Biochemist: Which surface of the target does this nanobody cover?

Structural biologist: A mostly helical patch, with adjoining loops, on a helix-turn-helix domain protein from Pedobacter. All structures and binding effects here come from computation, not measurement.

Biochemist: The target is: MDFMKLTLGEKFRMLREQAGTSVEETAALLKTAAGTYNKIETDFIYPTESMLNKVARLYGISYDELLNVGEG

The starting nanobody is: QVQLVESGGGLVRTGGSLRLSCAASGSINSKFIFKWYRQAPGLQREWIATILHNFPPGYASSVEGRFTGSRENEETVYLYLNNLEPEDTAVYYCEVFDIAELESYWGQGTQVTVSS

This is the structural model for those sequences.
């Protein structure tokens, strides 16, 4: 049975840190408030499907690849 | 190794416009991220724009609506500075970041001076 090791917020943070970008820069790229993006990364709020798709596009990965960040 | 050549800085009057460019040499591809920063005398360096291939640019709130970034090709980006004010006076720096290798490369900076 496969439970995810990381939350979606933790996956977002991992991708962002690997890309060398700040919360402010990432939020600007995603056209969202930096506070809102930070709440997503810290699991205070759940990302919308639209946000998940934007993040996948930002990093040039598929939706499935996004869900697998940190799982293998 | 990547080398960056910045150009387009200069002296301009309040309300004027400039186009900065950053051209990278060496092996570079669409996975490289171009970023613009500026540093005014006595202040911390400020991130102002990030430009990716085939993704809308991101801007710091201090410049959004006045500055526009574009990527001509994999190796060259522009930053259009419009409606310049004296507070925009700074050295403007280009950085390119290689996501695959986690490596940054920096230009030498180009001076923008906005006179009243």
């Amino acid at each position: 049975m496969d439970f995810m090791k990381l939350t979606l917020g933790e996956k977002f943070r991992m991708l962002r840190e690997q890309a060398g970008t700040s919360v402010e820069e990432t939020a600007a790229l995603l056209k969202t408030a930096a506070g809102t993006y930070n709440k997503i990364e810290t699991d205070f709020i759940y990302p919308t499907e639209s946000m998940l798709n934007k993040v996948a596009r930002l990093y040039g990965i598929s939706y499935d690849e996004l869900l697998n960040v940190g799982e293998g | 190794q990547v080398q960056l050549v910045e150009s387009g800085g200069g002296l301009v009057r309040t309300g004027g416009s400039l186009r900065l460019s950053c051209a990278a040499s060496g092996s570079i591809n669409s996975k490289f991220i171009f970023k613009w920063y500026r540093q005014a005398p006595g202040l911390q360096r400020e991130w102002i724009a990030t430009i990716l291939h085939n993704f809308p640019p991101g801007y710091a709130s201090s410049v959004e609506g006045r500055f526009t970034g574009s990527r001509e090709n994999e190796e060259t980006v522009y930053l259009y500075l419009n409606n310049l004010e004296p507070e925009d006076t700074a050295v403007y720096y280009c950085e390119v970041f290689d996501i695959a290798e986690l490596e940054s490369y920096w230009g030498q900076g180009t001076q923008v001076t906005v006179s009243s």

Numbering is sequential along each chain, with no antibody scheme. Each variant is compared with the template, the best binder so far, and its substitutions are kept only if it does better. Does the Lys35 to Gln variant hold on as well as the starting design?

Structural biologist: Lys35, in CDR1, forms a salt bridge with target Glu25 and hydrogen-bonds to the target's Gly20 backbone. The variant is predicted to hold less well. Its placement is uncertain, but neutral glutamine cannot make that salt bridge, which may explain the loss.

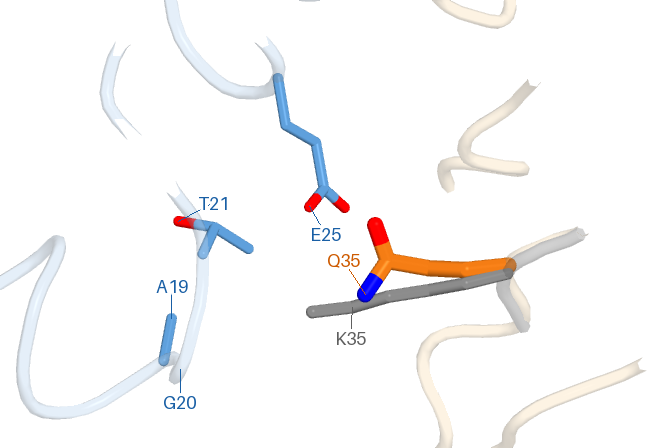
Lys35 to Gln, overlaid on the earlier pose, with the old side chain gray, the new orange, and target Ala19, Gly20, Thr21 and Glu25 blue. The close-ups each come from a single predicted structure, whose polar contacts are dashed; a bond that most other predictions lack is treated as absent in the text.

Biochemist: What happens with Ile33 to Met?

Structural biologist: Ile33, also in CDR1, only grazes target Ala19. Predicted binding improves, making this the template. Methionine rests against target Ala19 and Tyr59, probably because its longer, flexible chain reaches further.

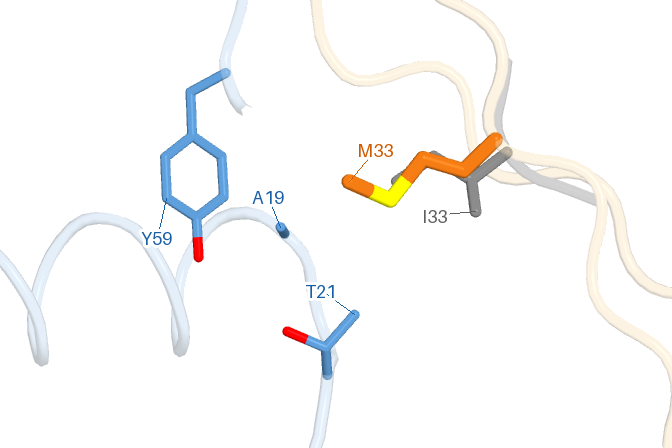
Ile33 to Met beside target Ala19, Thr21 and Tyr59.

Biochemist: Do Met33 to Leu and Gly58 to Ala make it stick better?

Structural biologist: Met33 has those two contacts, while Gly58 in CDR2 skims target Ala28, Leu29 and Lys31. No, computed binding is far worse, and no reliable pose emerges. Leucine may lack methionine's reach, though either substitution could be responsible.

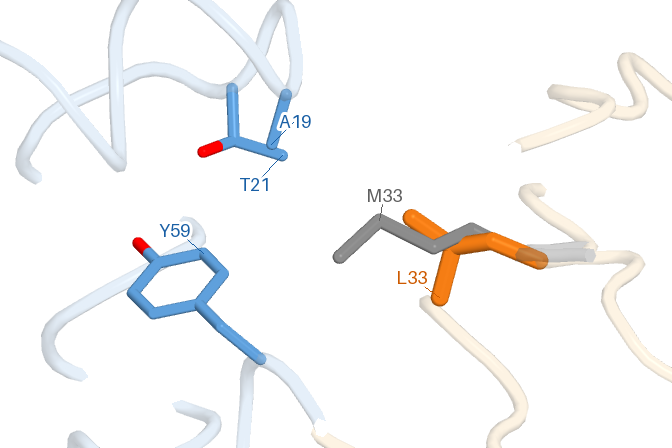
Met33 to Leu, overlaid on the earlier pose, near target Ala19, Thr21 and Tyr59.

Biochemist: How do binder Tyr59 to Gln and Leu102 to Asn affect the favourability of binding?

Structural biologist: That CDR2 tyrosine brushes target Ala28, and Leu102 in CDR3 lies against target Gln18. Predicted favourability goes down. The binder sits differently, with Gln59 making no lasting contact and Asn102 just reaching target Met14. Losing nonpolar surface may be the cause.

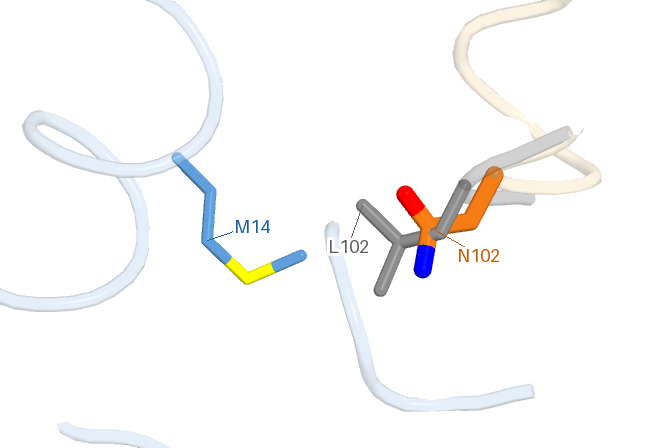
Leu102 to Asn near target Met14, with the old binder overlaid on the new pose.

Biochemist: With Thr50 to Ser and Leu52 to Tyr, does it hold as well?

Structural biologist: Both CDR2 residues touch target Leu29; Thr50 also hydrogen-bonds to target Glu25, and Leu52 meets target Leu58. Yes, about as well in the model. The pose shifts: Ser50 has no steady partner, Leu102 leaves target Gln18, and Tyr52 contacts target Ala19 and hydrogen-bonds to its backbone, perhaps compensating.

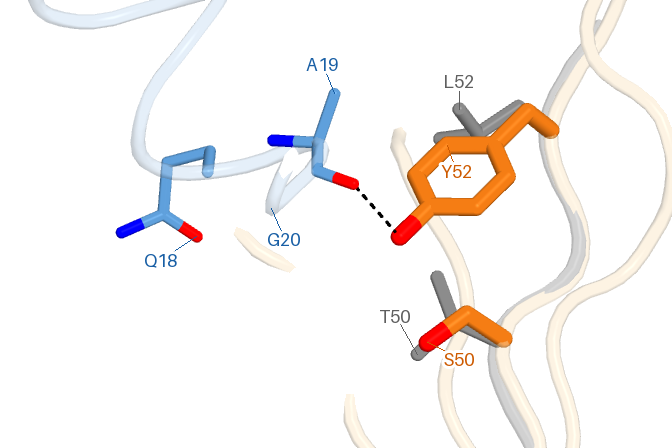
Leu52 to Tyr and Thr50 to Ser with target Gln18, Ala19 and Gly20, the old binder overlaid on the new pose.

Biochemist: What happens when it carries Phe97 to Met and Leu102 to Arg?

Structural biologist: Both CDR3 residues touch target Gln18, and Phe97 also meets target Ala19. Predicted binding improves greatly, so both substitutions enter the template. Met97 keeps the Ala19 contact and Arg102 the Gln18 contact. Binder Ile99 now packs against both and hydrogen-bonds through its backbone to Gln18, although binder Asn54 loses its bond to target Arg57. CDR3 may settle better, but neither substitution can be credited alone.

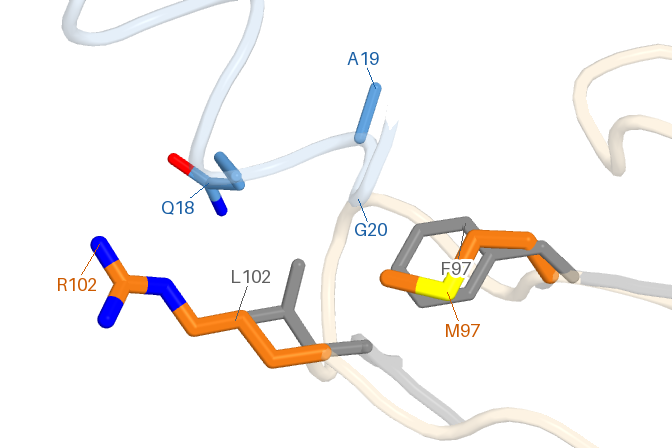
Phe97 to Met and Leu102 to Arg beside target Gln18, Ala19 and Gly20.

Biochemist: Do Gly58 to Ala and Ile99 to Leu make it stick better?

Structural biologist: Gly58 still only skims the target, and Ile99 has the contacts just described. No, expected binding stays roughly where it is. Ala58 packs against target Ala28 and Leu29, and Asn54 regains its bond, but Leu99 keeps only target Ala19. Gains and losses may cancel.

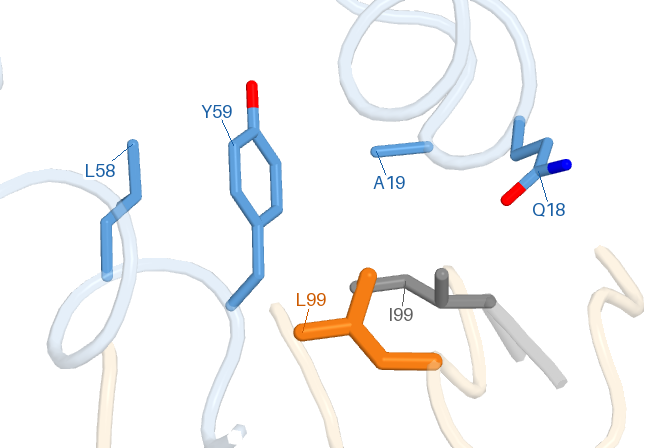
Ile99 to Leu with target Gln18, Ala19, Leu58 and Tyr59.

Biochemist: How does binder Lys31 to His affect favourability?

Structural biologist: This CDR1 lysine hydrogen-bonds to the target's Gly60 backbone. Computed favourability is essentially unaffected. Histidine only grazes Gly60, suggesting that bond contributes little.

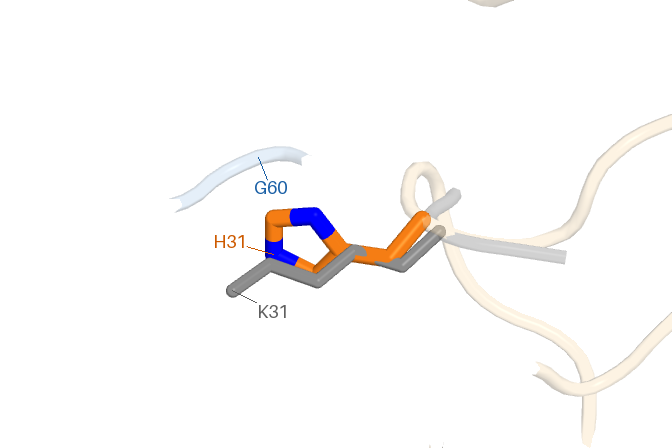
Binder Lys31 to His beside target Gly60.

Biochemist: Does it hold as well with Pro57 to Thr and Ile99 to Leu?

Structural biologist: The backbone of Pro57, in CDR2, bonds to target Lys31; Ile99 engages target Gln18 and Ala19. Yes, it is predicted to hold even better, and becomes the template. Thr57 keeps the backbone bond, Leu99 lies against target Ala19 and Tyr59, and Asn54 bonds to target Arg57 again. Removing proline may relax the loop, though its effect isn't isolated.

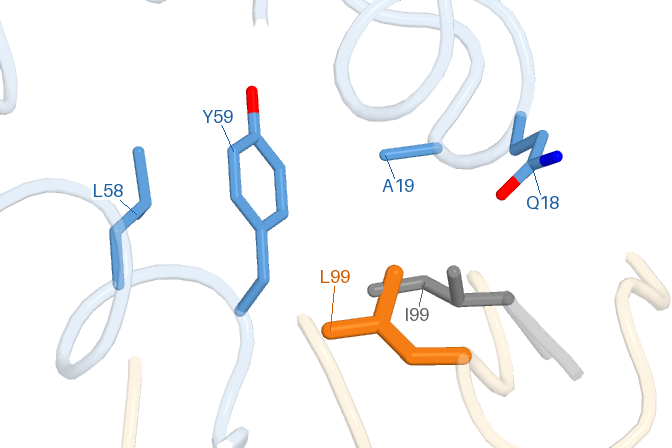
Ile99 to Leu near target Gln18, Ala19, Leu58 and Tyr59.

Biochemist: What happens with binder Lys31 to His plus Asn54 to Gly?

Structural biologist: Lys31 touches and bonds to target Gly60, and Asn54, in CDR2, bonds through its backbone to target Arg57. Modelled binding deteriorates sharply. Gly54 keeps that bond, but His31 disengages, Met33 leaves target Ala19, and Lys35 loses its bonds to the target's Ala19 and Gly20 backbone. Glycine may loosen CDR2 and unsettle the binder's seating.

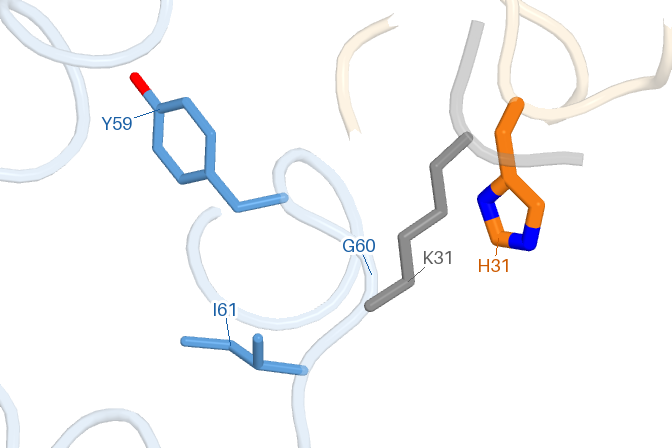
Binder Lys31 to His near target Tyr59, Gly60 and Ile61.

Biochemist: Does binder Lys31 to His with His53 to Asp stick better?

Structural biologist: Lys31 engages target Gly60, while His53 in CDR2 has no regular partner. No, predicted binding is about level. His31 brushes Gly60, Asp53 stays unengaged, and Leu52 leaves target Leu29. Both substituted positions seem peripheral.

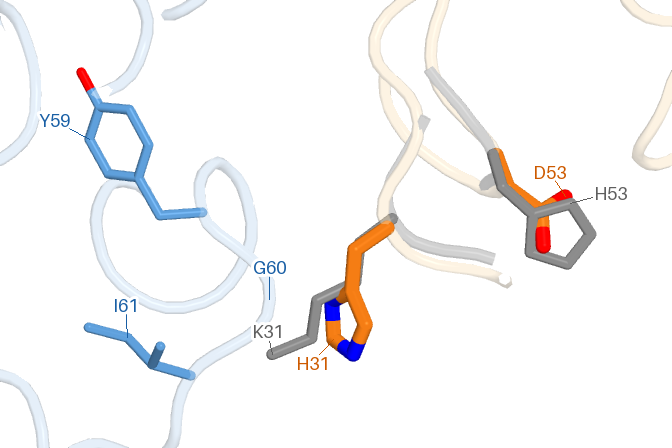
Binder Lys31 to His and His53 to Asp with target Tyr59, Gly60 and Ile61.

Biochemist: How is favourability affected by Gly58 to Ala with Arg102 to Leu?

Structural biologist: Gly58 skims target Ala28, Leu29 and Lys31; Arg102 touches and hydrogen-bonds to target Gln18. Computed favourability falls steeply. Leu102 touches Gln18 without bonding. Ala58 presses on Ala28 and Leu29, while binder Trp47 and Leu52 lose those respective contacts and Met33 leaves target Ala19. The added methyl may act as a wedge.

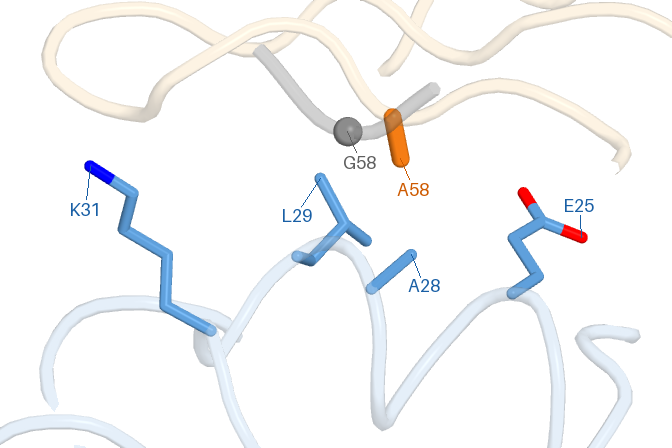
Gly58 to Ala beside target Glu25, Ala28, Leu29 and Lys31.

Biochemist: Does Gly58 to Ala with Glu103 to Arg hold as well as the template?

Structural biologist: Gly58 has the same light contacts, and Glu103 in CDR3 has none that persist. No, it is predicted to hold less well. Arg103 finds no partner, Ala58 again meets target Ala28 and Leu29, Met33 leaves target Ala19, and Thr57 loses its bond to target Lys31. Crowding at 58 is plausible, although the earlier Pro57 template tolerates alanine alongside Ile99 to Leu.

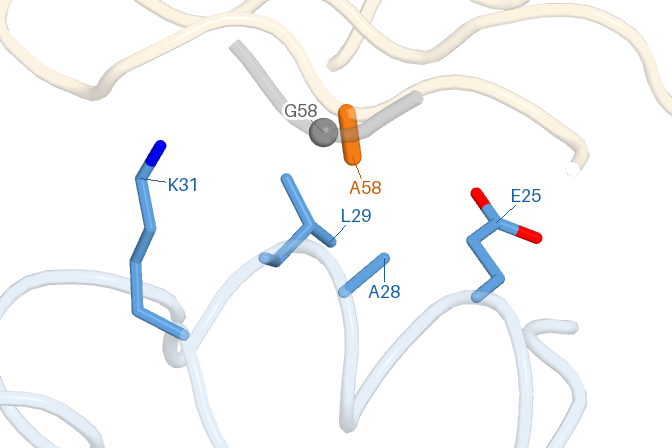
Gly58 to Ala with target Glu25, Ala28, Leu29 and Lys31.

Biochemist: What happens with Asn54 to Gly alone?

Structural biologist: Asn54 makes that backbone bond to target Arg57. Predicted binding deteriorates greatly. The bond survives, yet binder Lys31 loses its bond to target Gly60, and Met33 and Lys35 lose their links to target Ala19. This substitution suffices for the damage, perhaps by altering loop shape.

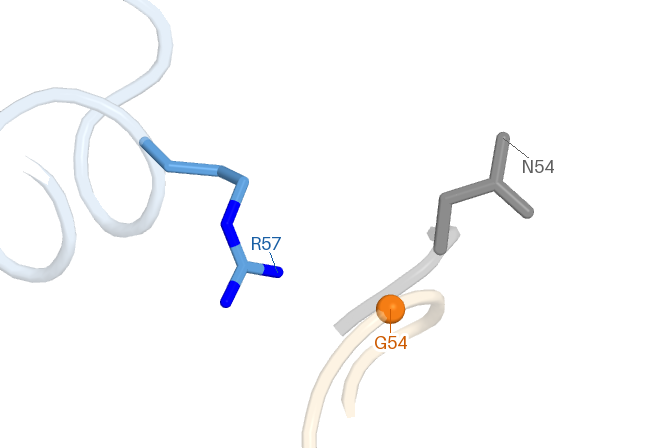
Asn54 to Gly beside target Arg57.

Biochemist: Do Leu52 to Glu and Phe55 to Ala make it stick better?

Structural biologist: Both CDR2 residues cover target Leu29 and Leu58, and Phe55 also meets target Arg57. No, modelled binding is much worse. Glu52 keeps only Leu58, and Ala55 hardly reaches either leucine. A charge and a smaller side chain probably suit this greasy patch poorly.

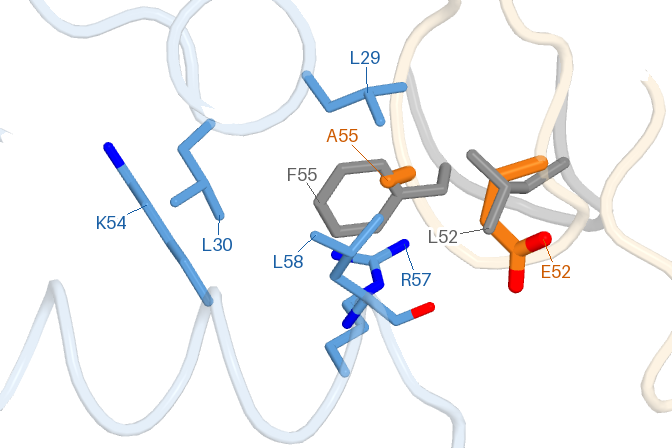
Phe55 to Ala and Leu52 to Glu near target Leu29, Arg57 and Leu58.

Biochemist: How do Thr50 to Leu and Phe55 to Leu affect favourability?

Structural biologist: Thr50 bonds to target Glu25 and touches target Leu29, while Phe55 covers the greasy patch. Predicted favourability drops a long way, with no dependable pose to inspect. Leucine lacks both threonine's hydroxyl and phenylalanine's broad ring; either might matter.

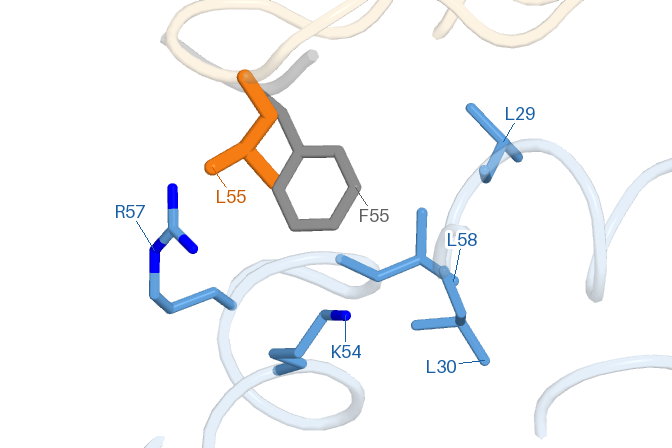
Phe55 to Leu, overlaid on the earlier pose, near target Leu29, Arg57 and Leu58.

Biochemist: With Arg102 to Leu alone, does it hold as well?

Structural biologist: Arg102 touches and bonds to target Gln18. Yes, it is expected to hold about as well. Leucine keeps the packing, so the bond seems dispensable. That implicates Ala58, or the combination, in their earlier joint loss.

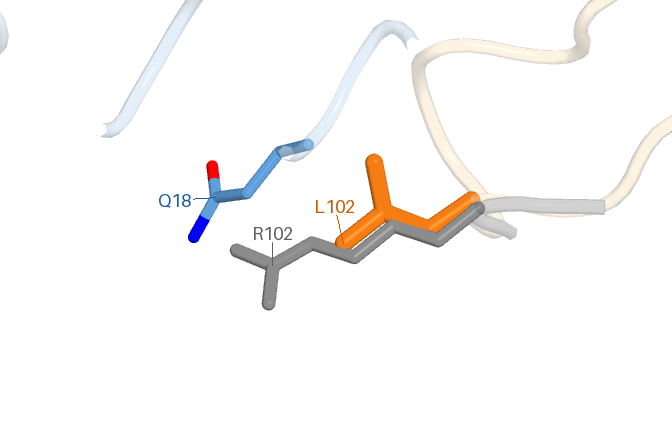
Arg102 to Leu beside target Gln18.

Biochemist: Which design is best overall?

Structural biologist: The template carrying Met33, Thr57, Met97, Leu99 and Arg102. It is predicted to bind far better than the start, with a confidently modelled interface: QVQLVESGGGLVRTGGSLRLSCAASGSINSKFMFKWYRQAPGLQREWIATILHNFPTGYASSVEGRFTGSRENEETVYLYLNNLEPEDTAVYYCEVMDLAERESYWGQGTQVTVSS

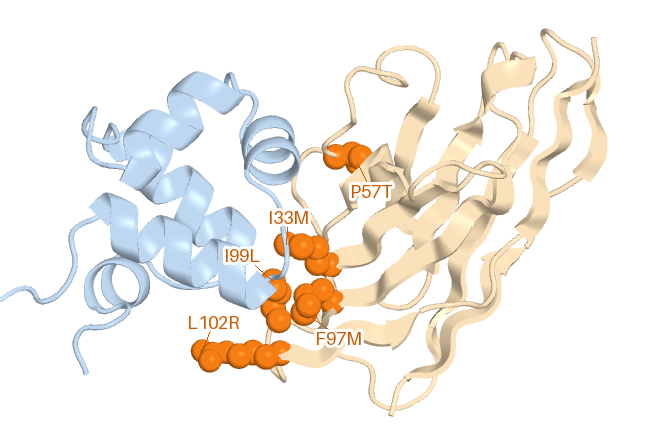
The final complex, target pale blue and binder pale orange, with side chains that differ from the start as orange spheres.

Biochemist: So what does this target want from a binder?

Structural biologist: The predictions favor a positive charge at binder position 35 for target Glu25, with Thr50 and framework Trp47 alongside, and hydrophobic Leu52 and Phe55 over target Leu29 and Leu58. Around target Ala19, they favor flexible nonpolar chains: Met33, Met97 and Leu99. Arginine or leucine at 102 can cover target Gln18, and binder position 31 tolerates histidine. They disfavor neutralizing Lys35, stripping the hydrophobic cover, glycine at binder 54 and, in most combinations tried, alanine at binder 58. Those last two can keep or add local contacts while costing others across the interface.